# Nanobody variants against the restriction enzyme HgiCI

Target, the type II restriction enzyme HgiCI from Herpetosiphon aurantiacus: MNYQRSFEDLEFNAIKWWPQELSATVAEASVLPILISSQDLFISILKLSGTHPEQIFDVINAAQISANLFLKHLVVLADYGGEMIKRLGKEFQEIFPRMDSTLEYYMNYTFKGEQYTYIFKKLPIKGLDNSKLAIDGKAIIEIKPLSDLYRDMIMILLYGSTTEQFNLAGLEKCEIGTILGKNEIIYTYITQKYLYVSRITNGANTNSLGQIAQTYVCDILSKYLPNDYSVTRNGKILLSDLNSQDSTKTSFDILVEFADKKVGIEVSFQVTTNSTIERKAGQARDRQNRMHAHYYWIAYVIDGAGNFERSGAVRAICRYSDCTVAYSESEIAVLAAFIQEKFNA

Starting nanobody and first reference, numbered sequentially along the chain: QVQLVESGGALVQPGGSLRLSCAASGFTFSSYYMRWYRQAPGKEREWVAAISSGGTSYSYEDSVKGRFTISRDDARNTVYLQMNSLKPEDTAVYYCAAERNTFKLDSGEITYYDHWGQGTQVTVSS

Co-folded model of the target and the binder:
């Protein structure tokens, strides 16, 4: 039945990155899920932008991606953080030459072996920082149009490494322009960079993100399940056998109950690889046997690119699970259907 | 109907200056990258200068850098080539070209369009 998934079926239905429905909530804890949910669109823009050095702006407009979100992709990939952006703003007039005739600043850059001159239309400005660019916190979800400021910043982040001033203000990091239209390397380069950045930033808010993911699963389950079902986080069940003096309760990330019927649910979303899923896999057979001995069921919600790198652990979980689903709302609805089927039987 | 009409070609002495114009009609001029090419008698057509849509990026072939200036006026649908310090080697028929890509996000298809003018003669001779 669709409830007991193979590794391949589970991975096919996996989102691997944070659900879009969580992107605003996760932005308070990390911008990475918002970037990852827009990653395929970002990659498509880069693939279509290799014919002329400013073609990318036409593609950005057609894709209807907000300019601040697009710029944030470049900032993260280049590792061009807020301190570098402030430094660029403070040192702009020392880095970039000015045209004598118009007093406009310009950047000489290279696109596919040909040298170009780009005329800045908005820069320099006072107090250039992440706040003015709306690329941090809740501001990242605001829809900003492709203004002259964003055009100037994007040109720097794309082509800064090809300028004569590349060794100033971190411009050597600004290399994405060199891969525009190179379809064979873009996908691998971008996804590897995001996985690398995820490993660096993941430790700051891992517990908060895990709690958000559990709440998301609970909210979706409550949406699809009858109101008289109890859906609780961190639920505990006594699973001792008859002759045991052990009163220790078994914990589940989510517990669904109705009358004397119970489903224990384990939840794991890991964008980076770690050993947490292997620990759950090692316990899976015993936990299933103990739940079945009490006429209860066990299910798993498994997603995240890091978890799927541990295929042996995920296969073991699928084998010793009554229902295994990914994190999308449609997948959690399958879990809700499983619960209703078992509770009504 | 798509048209590109070059004008301003003339006979000029070495060291002189000349301004070429290319008037465009029948397409959305502001969406196109504009280039100048030239072809001397018995030689292949060669690229001279380019300017992006919107006028924010430009490029020149090495032999004309510092002497030629490309510009555009989107309100008048016209691209210009200001040629200073002219040399006998600059003698050629000068062509303007308009280039654009269209694309489909879903399929990743790119369609390339170009349009060419008929050219204007520039002669640099004493």
């Amino acid at each position: 039945m669709n409830y007991q998934r193979s590794f391949e079926d589970l991975e096919f239905n996996a989102i691997k990155w944070w659900p879009q429905e969580l992107s605003a909530t996760v932005a308070e804890a990390s911008v990475l899920p918002i970037l990852i949910s827009s990653q395929d669109l970002f990659i498509s823009i880069l693939k279509l932008s290799g014919t002329h050095p400013e073609q990318i702006f036409d593609v950005i407009n057609a894709a209807q991606i907000s300019a601040n979100l697009f710029l944030k992709h470049l900032v993260v990939l280049a590792d061009y953080g807020g301190e570098m952006i402030k430094r660029l703003g403070k040192e702009f007039q020392e880095i970039f030459p000015r045209m004598d005739s118009t007093l406009e600043y310009y950047m000489n850059y290279t696109f596919k072996g040909e040298q170009y001159t780009y005329i800045f239309k908005k820069l320099p400005i006072k107090g250039l920082d992440n706040s003015k660019l709306a690329i941090d916190g809740k501001a990242i979800i605001e829809i900003k149009p492709l203004s002259d400021l964003y055009r100037d910043m994007i040109m720097i982040l794309l082509y800064g490494s090809t300028t004569e001033q590349f060794n100033l203000a971190g411009l050597e990091k600004c290399e994405i322009g060199t891969i525009l239209g190179k379809n064979e390397i873009i996908y691998t380069y971008i996804t590897q960079k995001y996985l690398y950045v995820s490993r660096i930033t993941n430790g700051a808010n891992t517990n908060s993100l895990g709690q958000i993911a559990q709440t998301y699963v609970c909210d979706i389950l409550s949406k699809y399940l009858p109101n008289d079902y109890s859906v609780t986080r961190n639920g505990k069940i006594l699973l001792s056998d008859l002759n045991s003096q052990d009163s220790t309760k078994t914990s589940f990330d989510i517990l669904v109950e109705f009358a004397d019927k119970k489903v224990g649910i384990e939840v794991s979303f890991q964008v980076t690889t770690n050993s947490t899923i292997e620990r759950k896999a090692g316990q899976a057979r015993d936990r299933q046997n103990r739940m079945h001995a009490h006429y209860y069921w066990i299910a798993y919600v498994i997603d995240g690119a890091g978890n799927f790198e541990r295929s042996g652990a995920v296969r073991a979980i699928c084998r010793y699970s009554d229902c295994t689903v990914a994190y999308s709302e449609s997948e959690i609805a399958v879990l809700a259907a499983f619960i209703q089927e078992k509770f009504n039987a | 109907q798509v048209q590109l009409v070059e004008s301003g070609g003339a006979l000029v002495q070495p060291g002189g200056s000349l301004r070429l114009s290319c008037a465009a009609s029948g397409f959305t001029f502001s969406s196109y990258y504009m280039r100048w090419y030239r072809q001397a008698p018995g030689k292949e057509r060669e690229w001279v200068a380019a300017i992006s849509s919107g006028g924010t990026s430009y490029s020149y072939e090495d032999s004309v850098k510092g002497r030629f200036t490309i510009s555009r006026d989107d309100a008048r649908n016209t691209v210009y080539l200001q040629m200073n310090s002219l040399k006998p080697e600059d003698t050629a028929v000068y062509y303007c070209a308009a280039e654009r890509n269209t694309f489909k996000l879903d399929s990743g298809e790119i369609t390339y369009y170009d349009h060419w003018g008929q050219g204007t003669q520039v002669t640099v001779s004493s």

However plausible they seem, the structures and binding effects described here are computed, not measured.

## 1. L105->V

Q: In which direction does L105->V push binding?

A: Sharply downward, in the prediction. In the reference, L105 of the binder's CDR3 rests against target helix residues L48 and A63. Valine is also hydrophobic but shorter, so it may fail to reach them. The variant has no reliable bound structure to confirm this, and leucine stays.

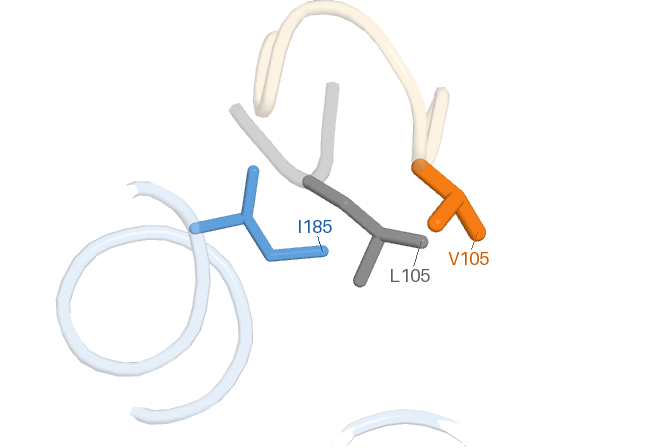
Close-up of L105->V with the reference laid onto the variant's pose, showing the old side chain in gray, the new one in orange and target I185 in blue. Dashes in these pictures mark polar contacts in a single prediction; a bond that most other predictions lack is treated as absent in the text.

## 2. Y33->L/G54->N

Q: Should I expect Y33->L/G54->N to leave binding intact, or change it?

A: Expect a large change for the worse. In the reference, Y33 of CDR1 lies against target H52 and P53 and hydrogen-bonds to the backbone of target E54 and Q55. G54 of CDR2 makes no lasting contact. Losing tyrosine's ring and hydroxyl is a plausible cause, but the variant's placement is uncertain and the edits cannot be separated. Neither is kept.

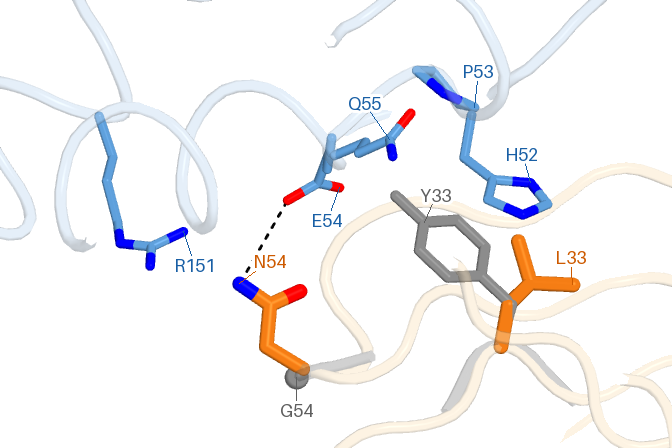
Close-up of Y33->L/G54->N with target H52, P53, E54, Q55 and R151.

## 3. E99->S/N101->L

Q: Is this binder improved by E99->S/N101->L?

A: It appears not; predicted binding worsens greatly. Both positions lie in CDR3, where E99 hydrogen-bonds to target H52, and N101 both touches and hydrogen-bonds to target T51. Serine is shorter than glutamate and uncharged, while leucine's side chain cannot form hydrogen bonds. Either loss could matter, and no dependable pose emerges to tell which. The reference stands.

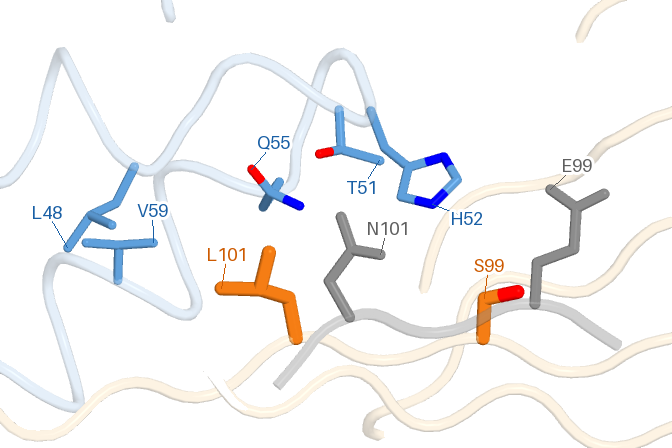
Close-up of E99->S/N101->L with target L48, T51, H52, Q55 and V59.

## 4. Y58->H

Q: Is the Y58->H variant predicted to bind more strongly?

A: No, it is predicted to bind far more weakly. Y58 of CDR2 pairs backbone to backbone with target strand residue T117 and covers target T117 and I119. The smaller, more polar histidine may support this pairing less well, although the variant cannot be placed with confidence. Tyrosine stays.

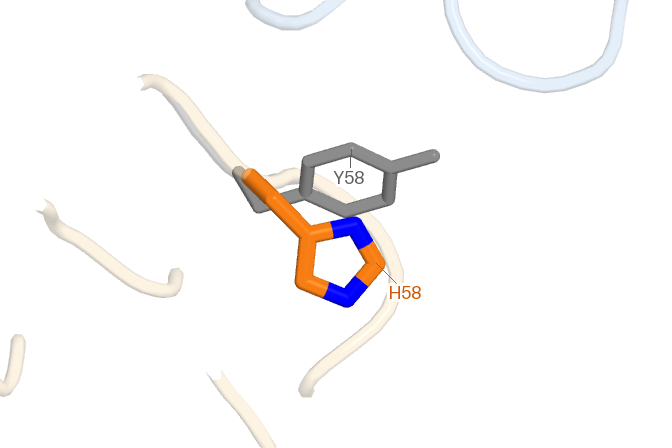
Close-up of Y58->H, with the reference laid onto the variant's pose.

## 5. G54->S/S59->T

Q: In which direction does G54->S/S59->T push binding?

A: Upward, according to the prediction, and this variant becomes the reference. In CDR2, S54 forms a hydrogen bond to target E54, where glycine had no consistent contact. Binder T59 does what serine did, bonding to the backbone of target Q115 and leaning on target Y116. I110 of CDR3 also gains contact with target T51. The added hydroxyl beside an acidic side chain is an attractive explanation, but neither edit is tested alone.

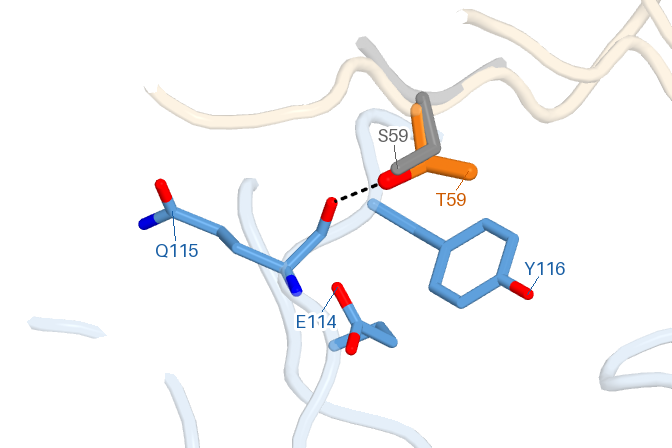
Close-up of S59->T with target E114, Q115 and Y116.

## 6. E99->L

Q: Should I expect E99->L to leave binding intact, or change it?

A: Expect it to become much worse. In the current reference, E99 of CDR3 only grazes target H52, and the leucine variant has no trustworthy pose. So slight a contact does not explain so large a drop. Glutamate may help shape the loop or supply a useful charge, and it is retained.

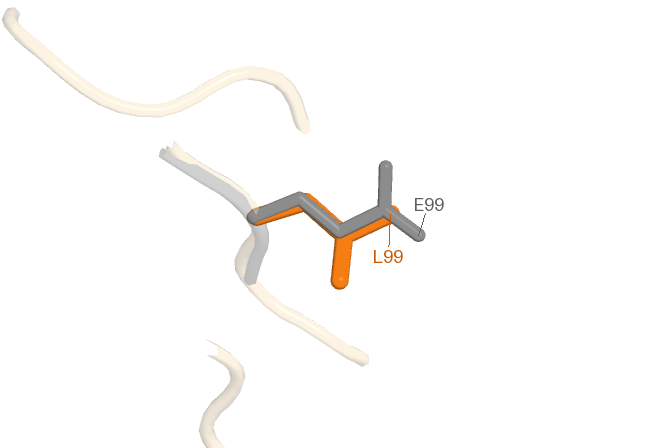
Close-up of E99->L, with the reference superimposed on the variant's pose.

## 7. F103->W

Q: Is this binder improved by F103->W?

A: It appears not; computed binding falls steeply. F103 of CDR3 nestles among target helix residues L48, D58, V59 and A62, a mostly hydrophobic patch suited to a phenyl ring. Tryptophan may be too bulky there, though the modelled complex is too uncertain to show a clash. Phenylalanine stays.

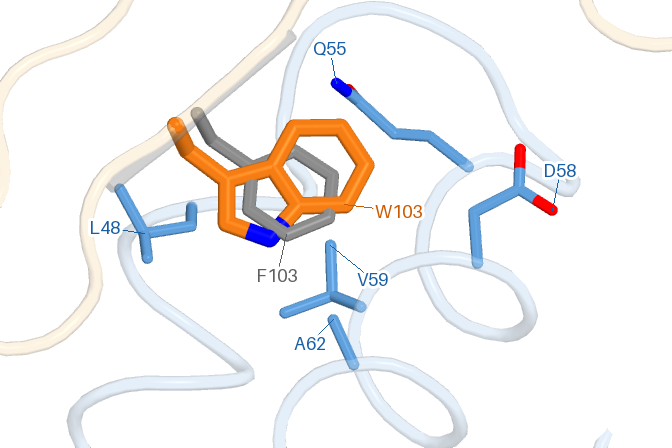
Close-up of F103->W with target L48, Q55, D58, V59 and A62.

## 8. Y33->W

Q: Is the Y33->W variant predicted to bind more strongly?

A: Yes, stronger binding is predicted, and W33 joins the reference. Tryptophan keeps this CDR1 position's packing against target loop residues H52 and P53 and also reaches target strand residue Y116. Its larger ring system probably helps by bridging these two parts of the surface.

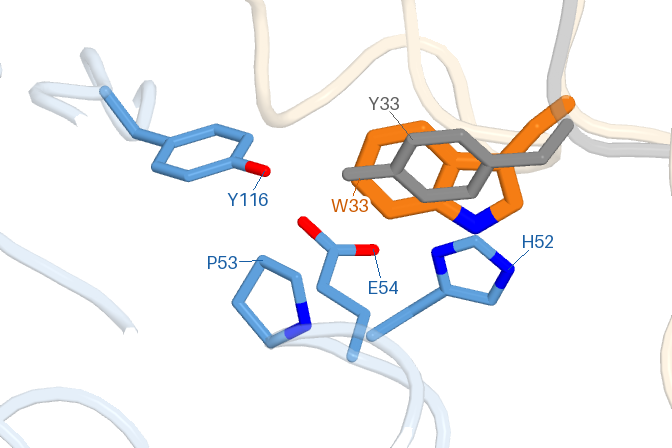
Close-up of Y33->W with target H52, P53, E54 and Y116.

## 9. T56->F

Q: In which direction does T56->F push binding?

A: Far downward, as modelled. T56 of CDR2 hydrogen-bonds to target E54, sits against target Y118 and K121, and pairs its backbone with that of target I119. Phenylalanine removes the hydroxyl and adds bulk that could disturb the pairing. No convincing bound arrangement is found, and threonine stays.

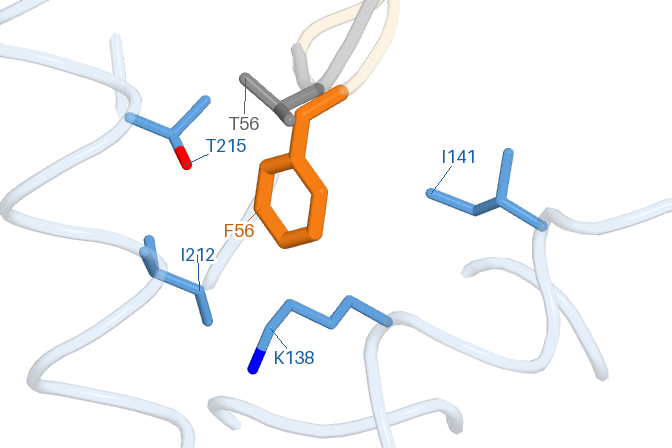
Close-up of T56->F with the reference laid onto the variant's pose, showing target K138, I141, I212 and T215.

## 10. Y58->N

Q: Should I expect Y58->N to leave binding intact, or change it?

A: Expect a severe loss. Asparagine lacks the ring that binder Y58 lays over target T117 and I119, and it generally favors strand geometry less. As with histidine, both packing and backbone pairing may suffer, but the variant's pose is unresolved. The reference is unchanged.

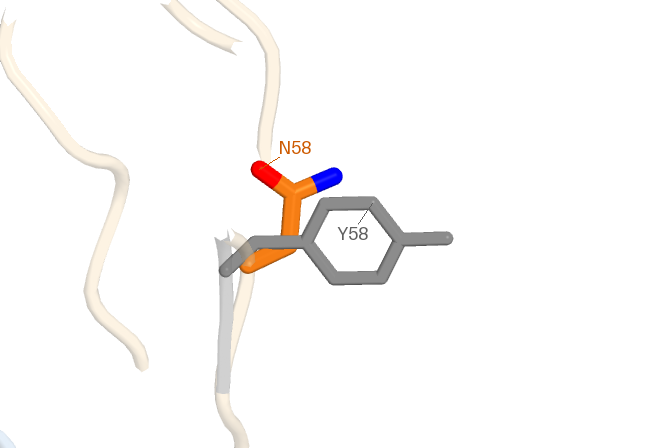
Close-up of Y58->N, with the reference overlaid on the variant's pose.

## 11. N101->F

Q: Is this binder improved by N101->F?

A: It appears so in the prediction, and F101 is carried forward. In the reference, N101 of CDR3 hydrogen-bonds to target T51 and H52 and touches the former. Phenylalanine gives up those bonds and packs against both residues, suggesting that ring contact is worth more here. This also casts suspicion on E99->S in variant 3, although leucine at binder position 101 is never tested alone.

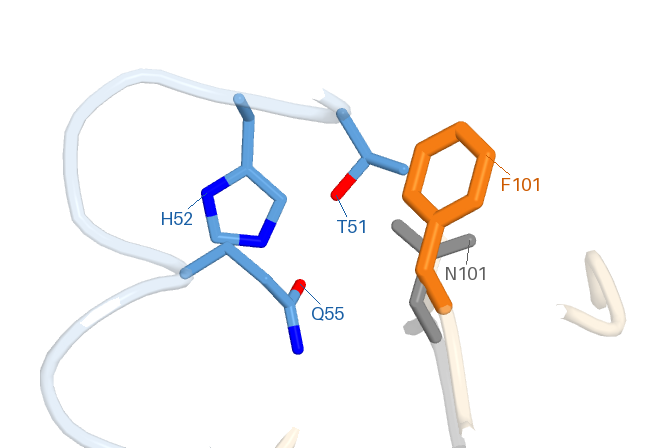
Close-up of N101->F with target T51, H52 and Q55.

## 12. Y58->T/G108->M

Q: Is the Y58->T/G108->M variant predicted to bind more strongly?

A: No, predicted binding is comparable, so neither edit is kept. Binder T58 preserves the backbone bond to target T117 but loses tyrosine's packing. In CDR3, G108 hardly meets target L48, whereas M108 lies against target S44, K47 and L48.

Elsewhere, binder L105 gains contact with target L48. Binder W33 loses a hydrogen bond to target H52, while target E54 loses its bond to binder S52 and its packing with binder S57. Gains and losses may cancel. Threonine also suits strands better than histidine or asparagine, but this pair cannot show whether it would be tolerated alone.

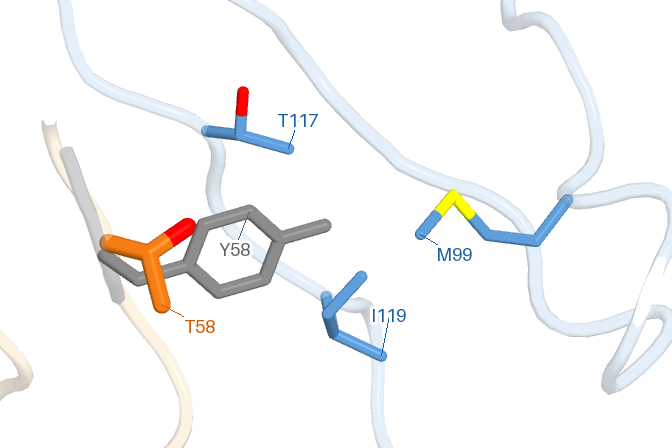
Close-up of Y58->T with target M99, T117 and I119.

## 13. T59->I/L105->M

Q: In which direction does T59->I/L105->M push binding?

A: Nowhere much; predicted binding stays put, as does the reference. Binder I59 lacks threonine's hydrogen bond to the backbone of target Q115, but extends the packing from target Y116 to E114 and Q115. Binder M105 touches target L48 and A63, where leucine touches A62 and A63. Binder S54 also gains a hydrogen bond to target R151. Together these look like an even trade.

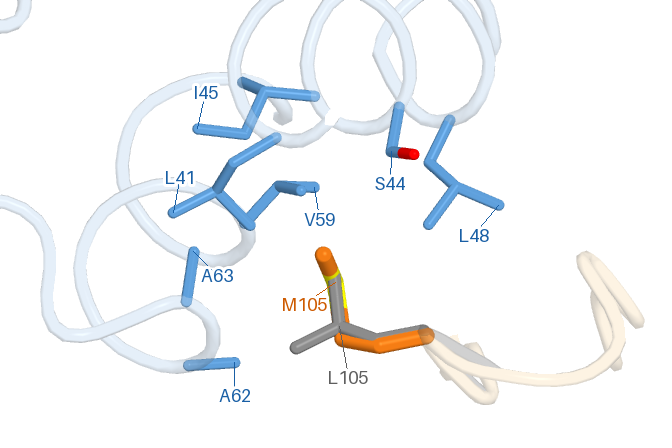
Close-up of L105->M with target L41, S44, I45, L48, V59, A62 and A63.

## 14. S57->F

Q: Should I expect S57->F to leave binding intact, or change it?

A: Expect it to weaken drastically. S57 of CDR2 fits against target E54, hydrogen-bonds to it through both backbone and side chain, and also bonds to target Y109. Phenylalanine has no hydroxyl and probably crowds this polar site, though its placement cannot be established. Serine stays.

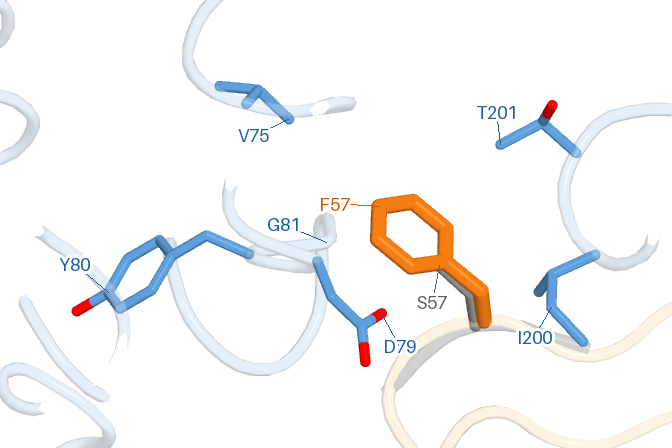
Close-up of S57->F with the reference laid onto the variant's pose, showing target V75, D79, Y80, G81, I200 and T201.

## The best design and what HgiCI wants

The best design carries Y33->W/G54->S/S59->T/N101->F. It has a confidently modelled interface and is predicted to bind far better than the starting nanobody.

Its sequence: QVQLVESGGALVQPGGSLRLSCAASGFTFSSYWMRWYRQAPGKEREWVAAISSSGTSYTYEDSVKGRFTISRDDARNTVYLQMNSLKPEDTAVYYCAAERFTFKLDSGEITYYDHWGQGTQVTVSS

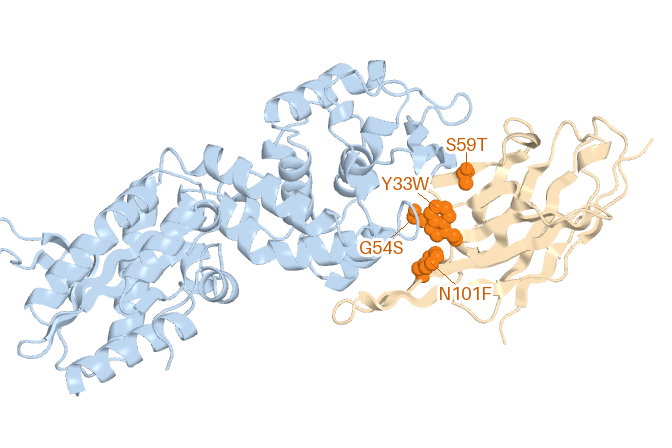
The whole final complex, with the target pale blue, the binder pale orange and the side chains that differ from the start as orange spheres.

In CDR2, the predictions favor small hydroxyl side chains at binder positions 52, 54, 56 and 57, all bonding to target E54. Binder T56 and Y58 pair their backbones with the target strand, with tyrosine adding packing. Binder T59 and framework residue K65 hydrogen-bond to target Q115.

Around target T51, H52 and P53, they favor aromatic rings: tryptophan at binder position 33 and phenylalanine at 101. Against the target's helices, they favor binder F103 and a long aliphatic side chain at 105, supported by I110. Leucine serves at 105, and methionine is tolerated alongside T59->I.

They argue against phenylalanine at binder positions 56 or 57, histidine or asparagine at 58, tryptophan at 103 and valine at 105. They also favor keeping binder E99, although its contacts do not reveal why.